A binder at this site on a PemK/MazF family toxin from Chloroflexota faces a mixed chemical problem. It has to cover greasy side chains while supplying partners for the positive charges and exposed backbone beside them. The binder here is a nanobody, with three binding loops, CDR1 to CDR3. Every structure described, and every gain, loss or tie, is a computational estimate rather than a measurement.

Target sequence: MPSSRGDVILVPFPFSDLSATKVRPAVVISSAEYGAALPDLLLAAITSRVNRPGPFDLQLEDWLAAGLLFPSALKPVIATIDPARVVHTIGRLSERDLAAVDSILRRALDL

Starting nanobody: DVQLQASGGGSVQAGGSLRLSCVASQNIHNMYEAGWYRQVPGSQRERVALIDDDNTVYAGSVEGRFTISRDNAKNSIYLQMNNLKPEDSAVYYCRAVGDRIYWGQGTQVTVSS

The two are predicted to dock like this:
């Protein structure tokens, strides 16, 4: 099943060393135009470590409706992934959370 | 592939305690989530308690009475159930979410008045 922007997915997500893999949630941030032109998804990581937020972490308001099991935040950790590596699509961000994601990513990327 | 083996159920009088155990065949710490669900006949399975690296989440009906914990060295999760009530009677299932959803076989908990 093709993933689209705003989908919340579970992926095997090693960032720094690629040697250890944990299954973790992420949000698809790639546009439909990007997905039509290129095979990979662009993702932003989601964390349940919400009690010690980083400076660009965005707490998700509607995390439960999005299919997440714990209070969660978007982290400004961006990656590409082969869609074949998506384990599950567990939900979608609400419109207001996706708009907040757009805003924090623009700040993080100076766009 | 991961197998989950749940145990520790039994019969107890109201106010009593039980400790459920669930042993995973592989690394449970690589999972997104692990936890306990329960089911009474004729109903859907309902969430009881979930655990990840940083958090625990409980159903409101069990908060303060049940404690979920995890031992990564033993690939196990536990549910300590205190002050049990007749409405806690159910089949309890452990579940883990990783590369797919894994369910253990159920263990019966029966709480008598």
């Amino acid at each position: 099943m093709p993933s689209s922007r705003g989908d919340v997915i579970l992926v095997p997500f090693p960032f720094s060393d690629l040697s250890a893999t944990k299954v973790r949630p992420a949000v698809v941030i790639s546009s439909a135009e990007y997905g039509a032109a290129l095979p990979d998804l662009l993702l932003a990581a989601i964390t349940s470590r919400v009690n010690r937020p980083g400076p660009f972490d965005l707490q998700l308001e509607d995390w439960l409706a999005a299919g997440l099991l714990f209070p969660s935040a978007l982290k400004p950790v961006i990656a590409t992934i082969d869609p074949a590596r998506v384990v599950h699509t567990i939900g979608r961000l609400s419109e207001r959370d996706l708009a907040a994601v757009d805003s924090i990513l623009r700040r993080a990327l100076d766009l | 592939d991961v197998q989950l083996q749940a145990s520790g159920g039994g019969s107890v009088q109201a106010g009593g305690s039980l400790r459920l155990s669930c042993v995973a065949s592989q690394n449970i710490h690589n999972m997104y989530e692990a936890g306990w669900y329960r089911q009474v006949p004729g109903s859907q399975r309902e969430r009881v308690a979930l655990i990840d690296d940083d958090n625990t989440v409980y159903a409101g009906s069990v908060e303060g009475r049940f404690t979920i914990s995890r031992d990564n060295a033993k690939n196990s999760i536990y549910l300590q159930m205190n002050n049990l009530k007749p409405e806690d009677s159910a089949v309890y299932y452990c579940r883990a979410v990783g590369d797919r959803i894994y369910w253990g076989q159920g263990t019966q908990v029966t709480v008598s008045s």

Residues are numbered sequentially along each chain, not by an antibody scheme. At the start, CDR1 hydrogen-bonds to the strand carrying target V23 and R24, while CDR2 covers target L69 and F70 and forms salt bridges with target K22, R24 and R49. Each trial alters the working design, meaning the best one so far.

## Trial 1: positions 32 and 50

Binder Y32 in CDR1 rests on target L10, V23, P25 and L69 and hydrogen-bonds to the L69 backbone, while binder L50 in CDR2 lies against target L69 and F70. What does Y32->F + L50->I do?

The pair is predicted to impair binding severely, leaving no reliable pose. The missing hydroxyl or the shifted branch point could be responsible, but the two cannot be separated.

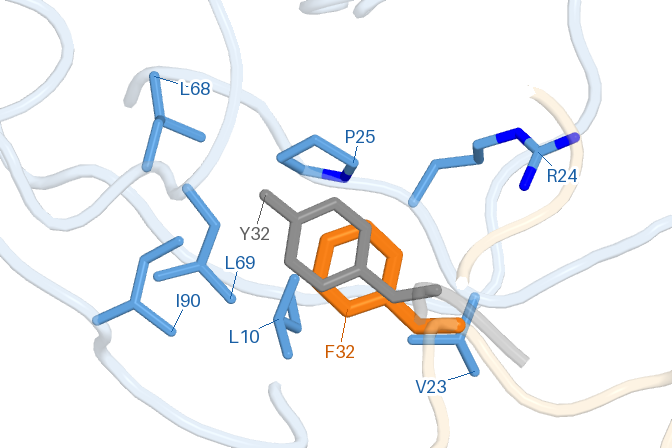
Y32->F near target L10, V23, P25 and L69, with the old side chain gray, the new one orange and target residues blue. Dashes in these pictures mark polar contacts in a single prediction; a bond that most other predictions lack is treated as absent in the text.

## Trial 2: positions 32 and 98

Binder Y32 occupies that greasy patch, and binder G98 in CDR3 grazes target V23, V87 and H88. How does Y32->R + G98->V fare?

It is predicted to be highly deleterious, and the nanobody cannot be placed with confidence. Burying a charge could be costly, but so could replacing glycine.

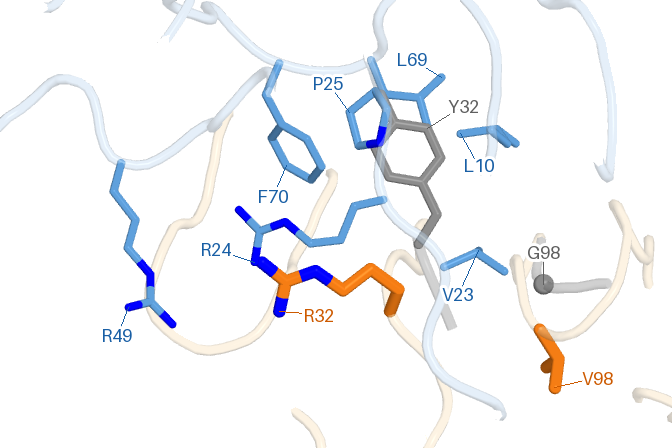
Y32->R + G98->V, with target L10, V23, P25 and L69 among the residues drawn.

## Trial 3: position 98

What about G98->V alone, at the glycine skimming target V23?

This is predicted to destabilize the complex greatly, again with no dependable pose. The valine suffices for a large loss, so the previous trial says little about arginine at binder position 32.

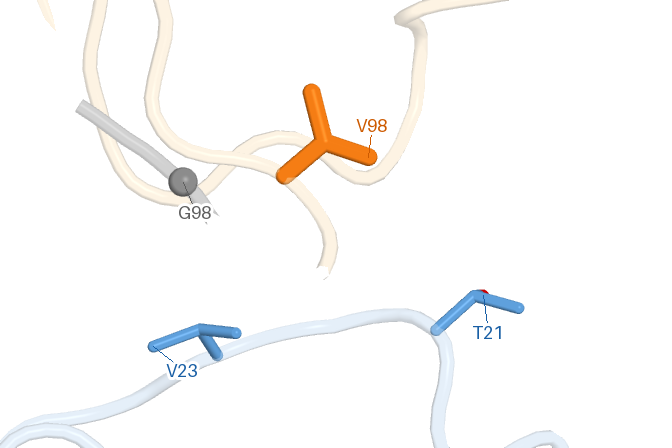
G98->V beside target T21 and V23.

## Trial 4: position 51

Binder I51 in CDR2 only brushes target F70. What comes of the larger ring in I51->Y?

The swap is predicted to be harmful. Tyrosine makes no more of F70, and binder N30, M31 and Y32 lose hydrogen bonds to the target. Position 51 usually faces into a nanobody's fold, so extra bulk may displace CDR1.

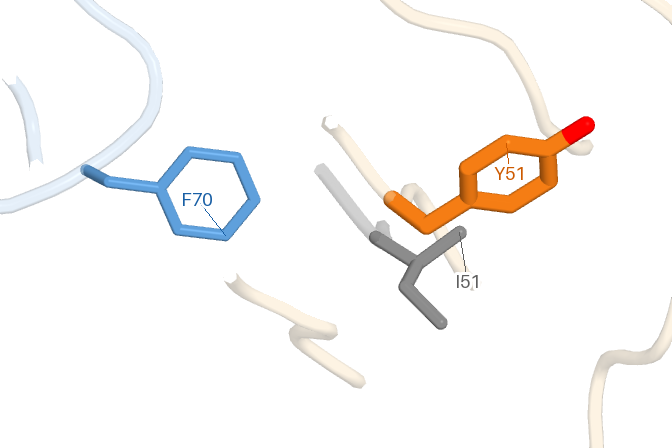
I51->Y near target F70.

## Trial 5: position 98

Binder G98 sits at the edge of target V23, V87 and H88. How does a small polar side chain, G98->S, do there?

It is predicted to impair binding, though less drastically than valine, and the pose is uncertain. The loop may need a backbone shape that glycine adopts most easily.

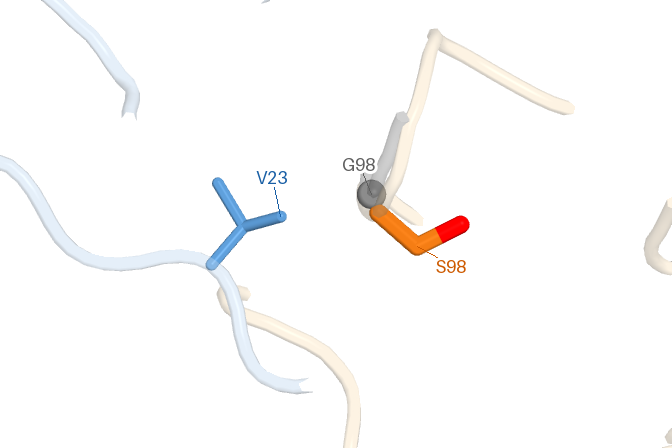
G98->S beside target V23.

## Trial 6: position 51

Binder I51 has just its faint contact with target F70. What if it shrinks, with I51->A?

The predicted effect is deleterious. Alanine still grazes F70, but binder E33 and L50 stop packing against that ring. With larger and smaller replacements both losing, isoleucine probably props up the residues that make contact.

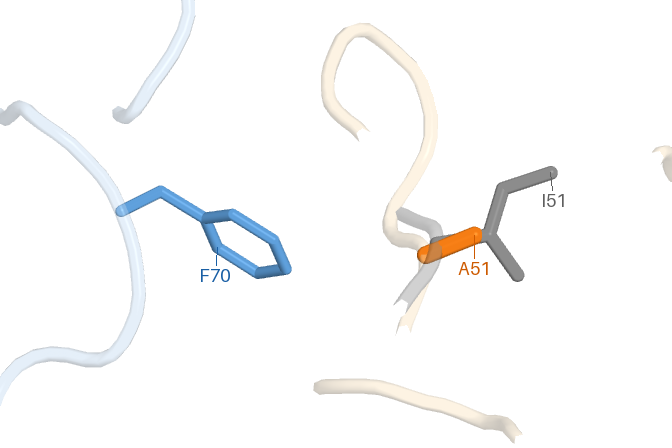
I51->A near target F70.

## Trial 7: position 33

Binder E33 in CDR1 lays a charged side chain against hydrophobic target L69 and F70. What follows from E33->I?

The swap is predicted to destabilize the complex. Isoleucine covers the same pair, but neighboring binder Y32 loses both its packing and its hydrogen bond with L69. A side chain that branches near the backbone may nudge the loop aside.

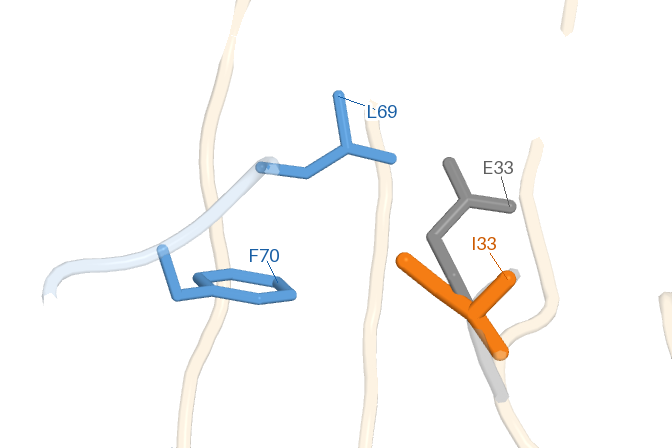
E33->I against target L69 and F70.

## Trial 8: position 52

Binder D52 in CDR2 hydrogen-bonds to target S48 and leans on F70. Does removing its charge with D52->N matter?

The change is predicted to be neutral and is not kept. Asparagine preserves both contacts, suggesting that the charge is dispensable. Elsewhere there is a trade: binder D54 gains a hydrogen bond to target S48, for instance, while binder D53 loses its salt bridge to target R24.

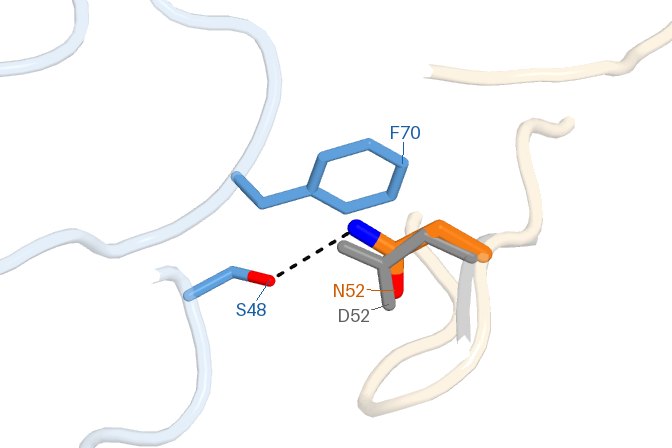
D52->N with target S48 and F70.

## Trial 9: position 98

Binder G98 lightly touches target V23, V87 and H88. What does an acid do here, in G98->D?

It is predicted to be very harmful, and no convincing pose emerges. Charge beside two target valines may compound the cost of losing glycine.

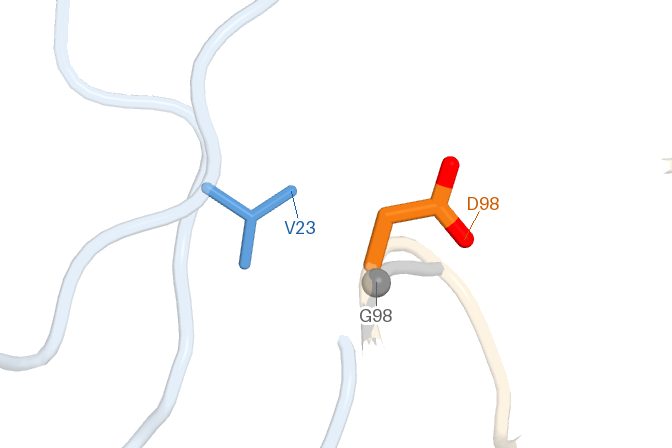
G98->D beside target V23.

## Trial 10: positions 30 and 100

Binder N30 in CDR1 pairs backbone to backbone with target V23, and binder R100 in CDR3 grazes target H88. What is the effect of N30->D + R100->K?

Together they are predicted to be harmless but no help, so the working design stands. Aspartate retains the backbone bond, and lysine finds no lasting contact. Neither original side chain seems essential at this stage.

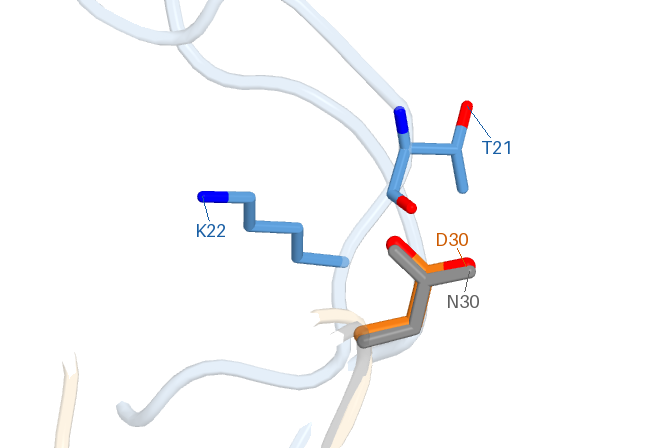
N30->D near target T21 and K22.

## Trial 11: positions 29 and 97

Binder H29 in CDR1 brushes target K22 and R24, and binder V97 in CDR3 brushes target L10. Where does H29->E + V97->R lead?

The pair is predicted to improve binding, and both swaps enter the working design. Binder E29 hydrogen-bonds through its backbone to target R24, and binder R97 reaches lightly to target L10, H88 and I90, although CDR2 gives up bonds to target K22 and S48. An acid may suit the basic surroundings, and arginine adds reach, but neither can be credited alone.

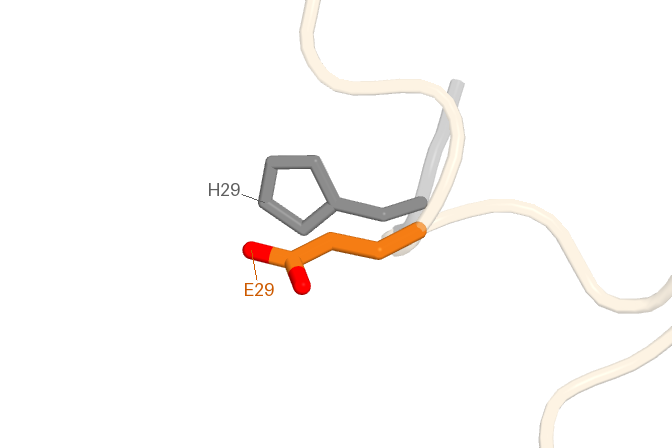
H29->E, with no target residue close enough to be drawn.

## Trial 12: position 99

Binder D99 in CDR3 makes only glancing contact with target V23 and V87. What happens with D99->Y?

The swap is predicted to stabilize the complex and is carried forward. Tyrosine packs against both valines, probably because a broad ring covers nonpolar surface far better than a short, water-loving carboxylate.

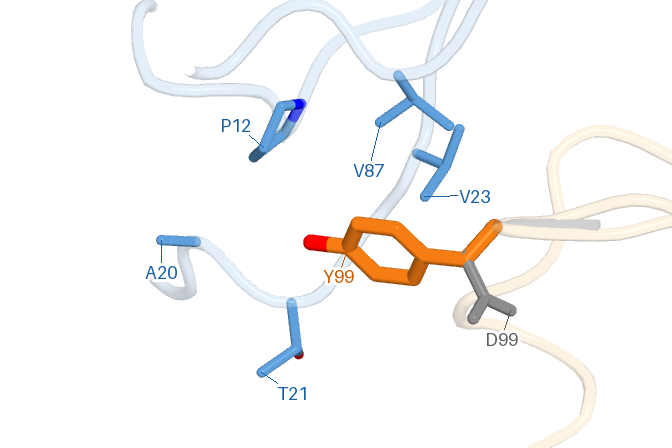
D99->Y among target P12, A20, T21, V23 and V87.

## Trial 13: position 33

Binder E33 lies on target L69 and F70. How does an aromatic replacement, E33->Y, fare?

It is predicted to be beneficial and joins the working design. Tyrosine contacts the same pair, while binder N30 gains a backbone hydrogen bond to target R24 and binder R97 settles onto target H88. Binder N55 loses its bond to the target S48 backbone. Since isoleucine lost here, the ring's flat shape probably counts for more than greasiness alone.

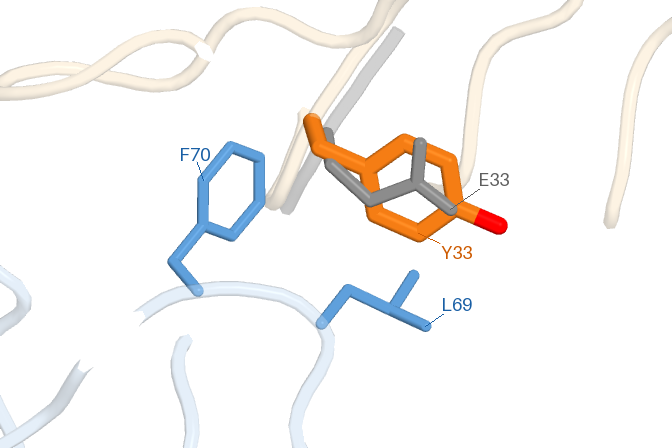
E33->Y against target L69 and F70.

## Trial 14: position 55

Binder N55 in CDR2 now only skims target S48, V50, F70 and P71. What does N55->T change?

The predicted effect is neutral, and asparagine stays. Threonine does pack on F70, but that ring already has several partners, so another may add little.

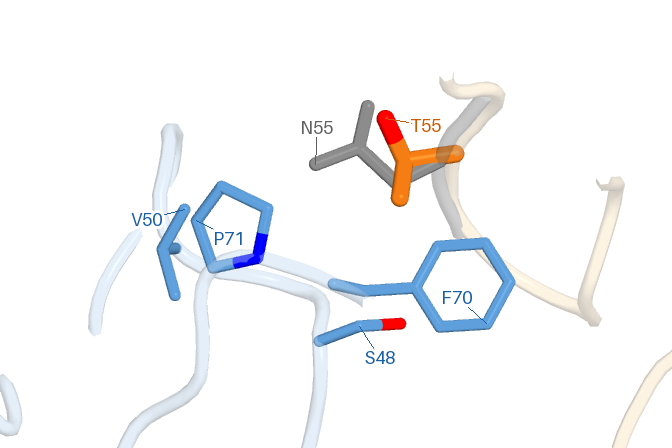
N55->T near target S48, V50, F70 and P71.

## Trial 15: position 52

Binder D52 touches both polar target S48 and nonpolar F70. How does D52->L play out?

It is predicted to impair binding. Leucine packs on both but cannot hydrogen-bond to the serine. Binder N55 picks up contacts, while binder N30, D54 and Y99 each lose one. Given that asparagine is tolerated, the hydrogen bond is probably what this position needs.

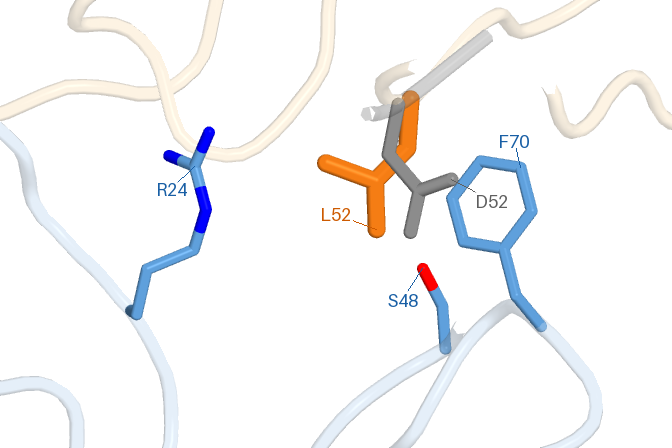
D52->L with target R24, S48 and F70.

## Trial 16: position 98

Binder G98, now between R97 and Y99, grazes target V23 and V87. What does G98->F bring?

The swap is predicted to be deleterious. The ring merely brushes V23. Binder D53 regains a salt bridge to target K22, but binder E29 loses its bond to target R24 and binder N30 lets go of target T21, suggesting that CDR1 shifts.

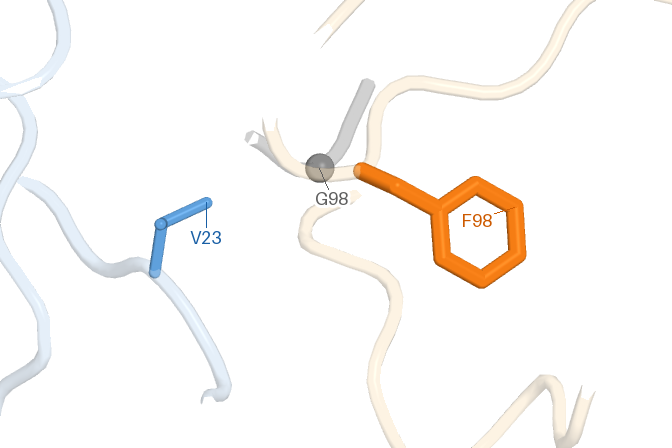
G98->F beside target V23.

## Trial 17: position 98

With binder G98 still just touching those two target valines, how does the more flexible side chain of G98->L do?

It is predicted to be harmful. Leucine packs on target V23, but binder Y99 loses a hydrogen bond to the target A20 backbone. Small, large, polar and greasy replacements all lose, which points to glycine's role in shaping the loop.

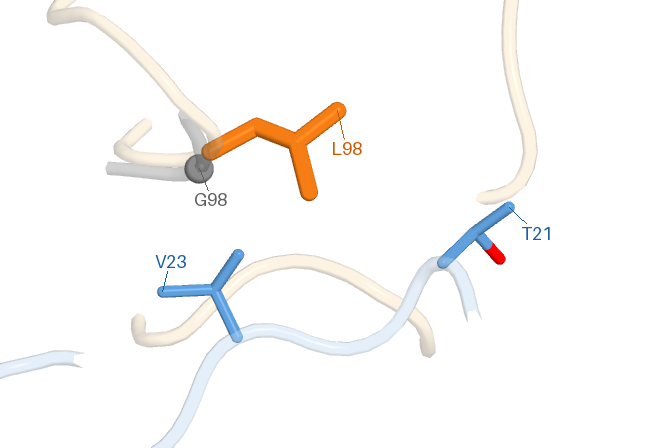
G98->L beside target T21 and V23.

## Trial 18: positions 30 and 52

Binder N30 now packs on target T21 and K22, hydrogen-bonds to T21, and uses its backbone to bond with V23 and R24. Binder D52 holds target S48 and F70. What results from N30->L + D52->N?

The pair is predicted to destabilize the complex. Binder N52 keeps its contacts. Binder L30 packs on target A20 and K22 and retains the V23 bond, but the bonds to T21 and R24 vanish, and binder E29, M31 and D53 also lose their links to R24. Leucine is the likelier cause, since D52->N alone is neutral, albeit in an earlier design.

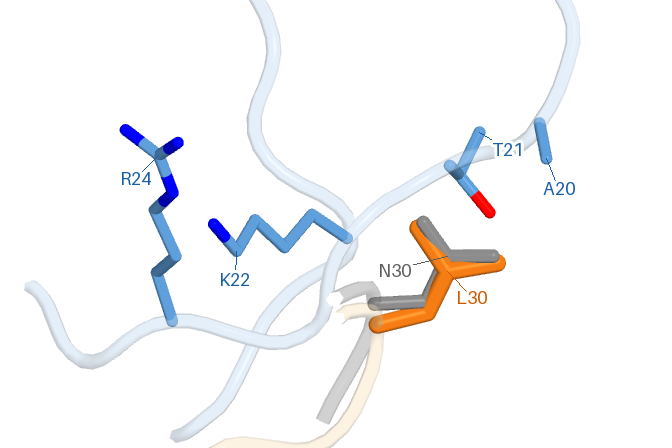
N30->L near target A20, T21, K22 and R24.

## Trial 19: positions 30 and 52

Binder N30 bonds to target T21, V23 and R24, and binder D52 to target S48. What about N30->P + D52->T?

This is predicted to impair binding severely. Binder T52 preserves the S48 bond and F70 packing, whereas binder P30 rests on target K22 and V23 with no hydrogen bonds. Proline lacks a backbone NH and stiffens the chain, making it the main suspect, though neither swap is tested alone.

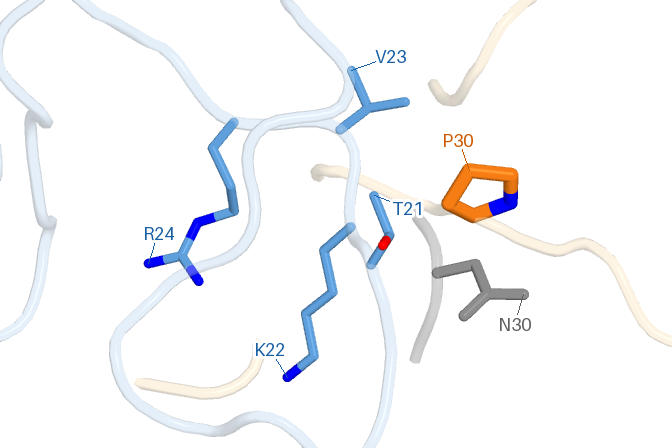
N30->P near target T21, K22, V23 and R24.

## What the predictions favor

The best design overall comes from trial 13 and carries H29->E + E33->Y + V97->R + D99->Y. It is predicted to bind much better than the starting nanobody, with a confidently modelled interface.

Final nanobody: DVQLQASGGGSVQAGGSLRLSCVASQNIENMYYAGWYRQVPGSQRERVALIDDDNTVYAGSVEGRFTISRDNAKNSIYLQMNNLKPEDSAVYYCRARGYRIYWGQGTQVTVSS

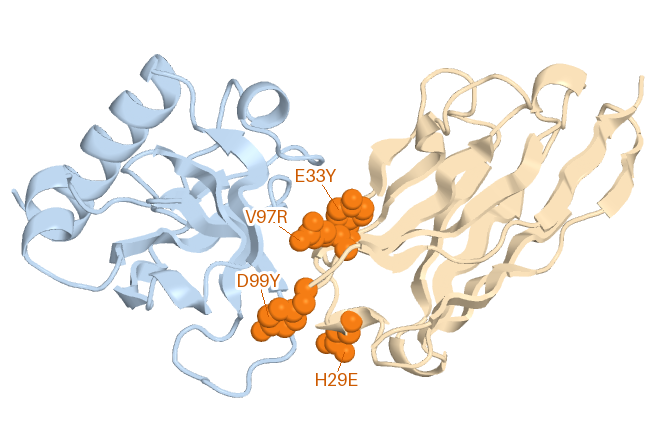
The whole final complex, with the target pale blue, the binder pale orange and side chains that differ from the start as orange spheres.

The predictions favor aromatic cover for the target's greasy patches. Binder Y33, alongside L50 and V57, covers the target's L69 and F70 patch. Binder Y99 covers target P12, V23 and V87 and bonds to the A20 backbone. Binder Y32 rests on target L10 and P25, with binder R97 against target L10 and H88.

Between these patches, the models favor polar partners. The backbone of binder residues 29 to 31 bonds to target V23 and R24, binder N30 to target T21, and binder D52 to target S48. Acidic binder D53 and D54 pair with target R24 and R49.

The predictions argue against replacing binder G98 or I51, which hardly touch the target but appear to position their neighbors. They also disfavor isoleucine at binder position 33, leucine at 52 and, less certainly, leucine or proline at 30. Extra packing is not expected to pay here when it costs the surrounding hydrogen bonds.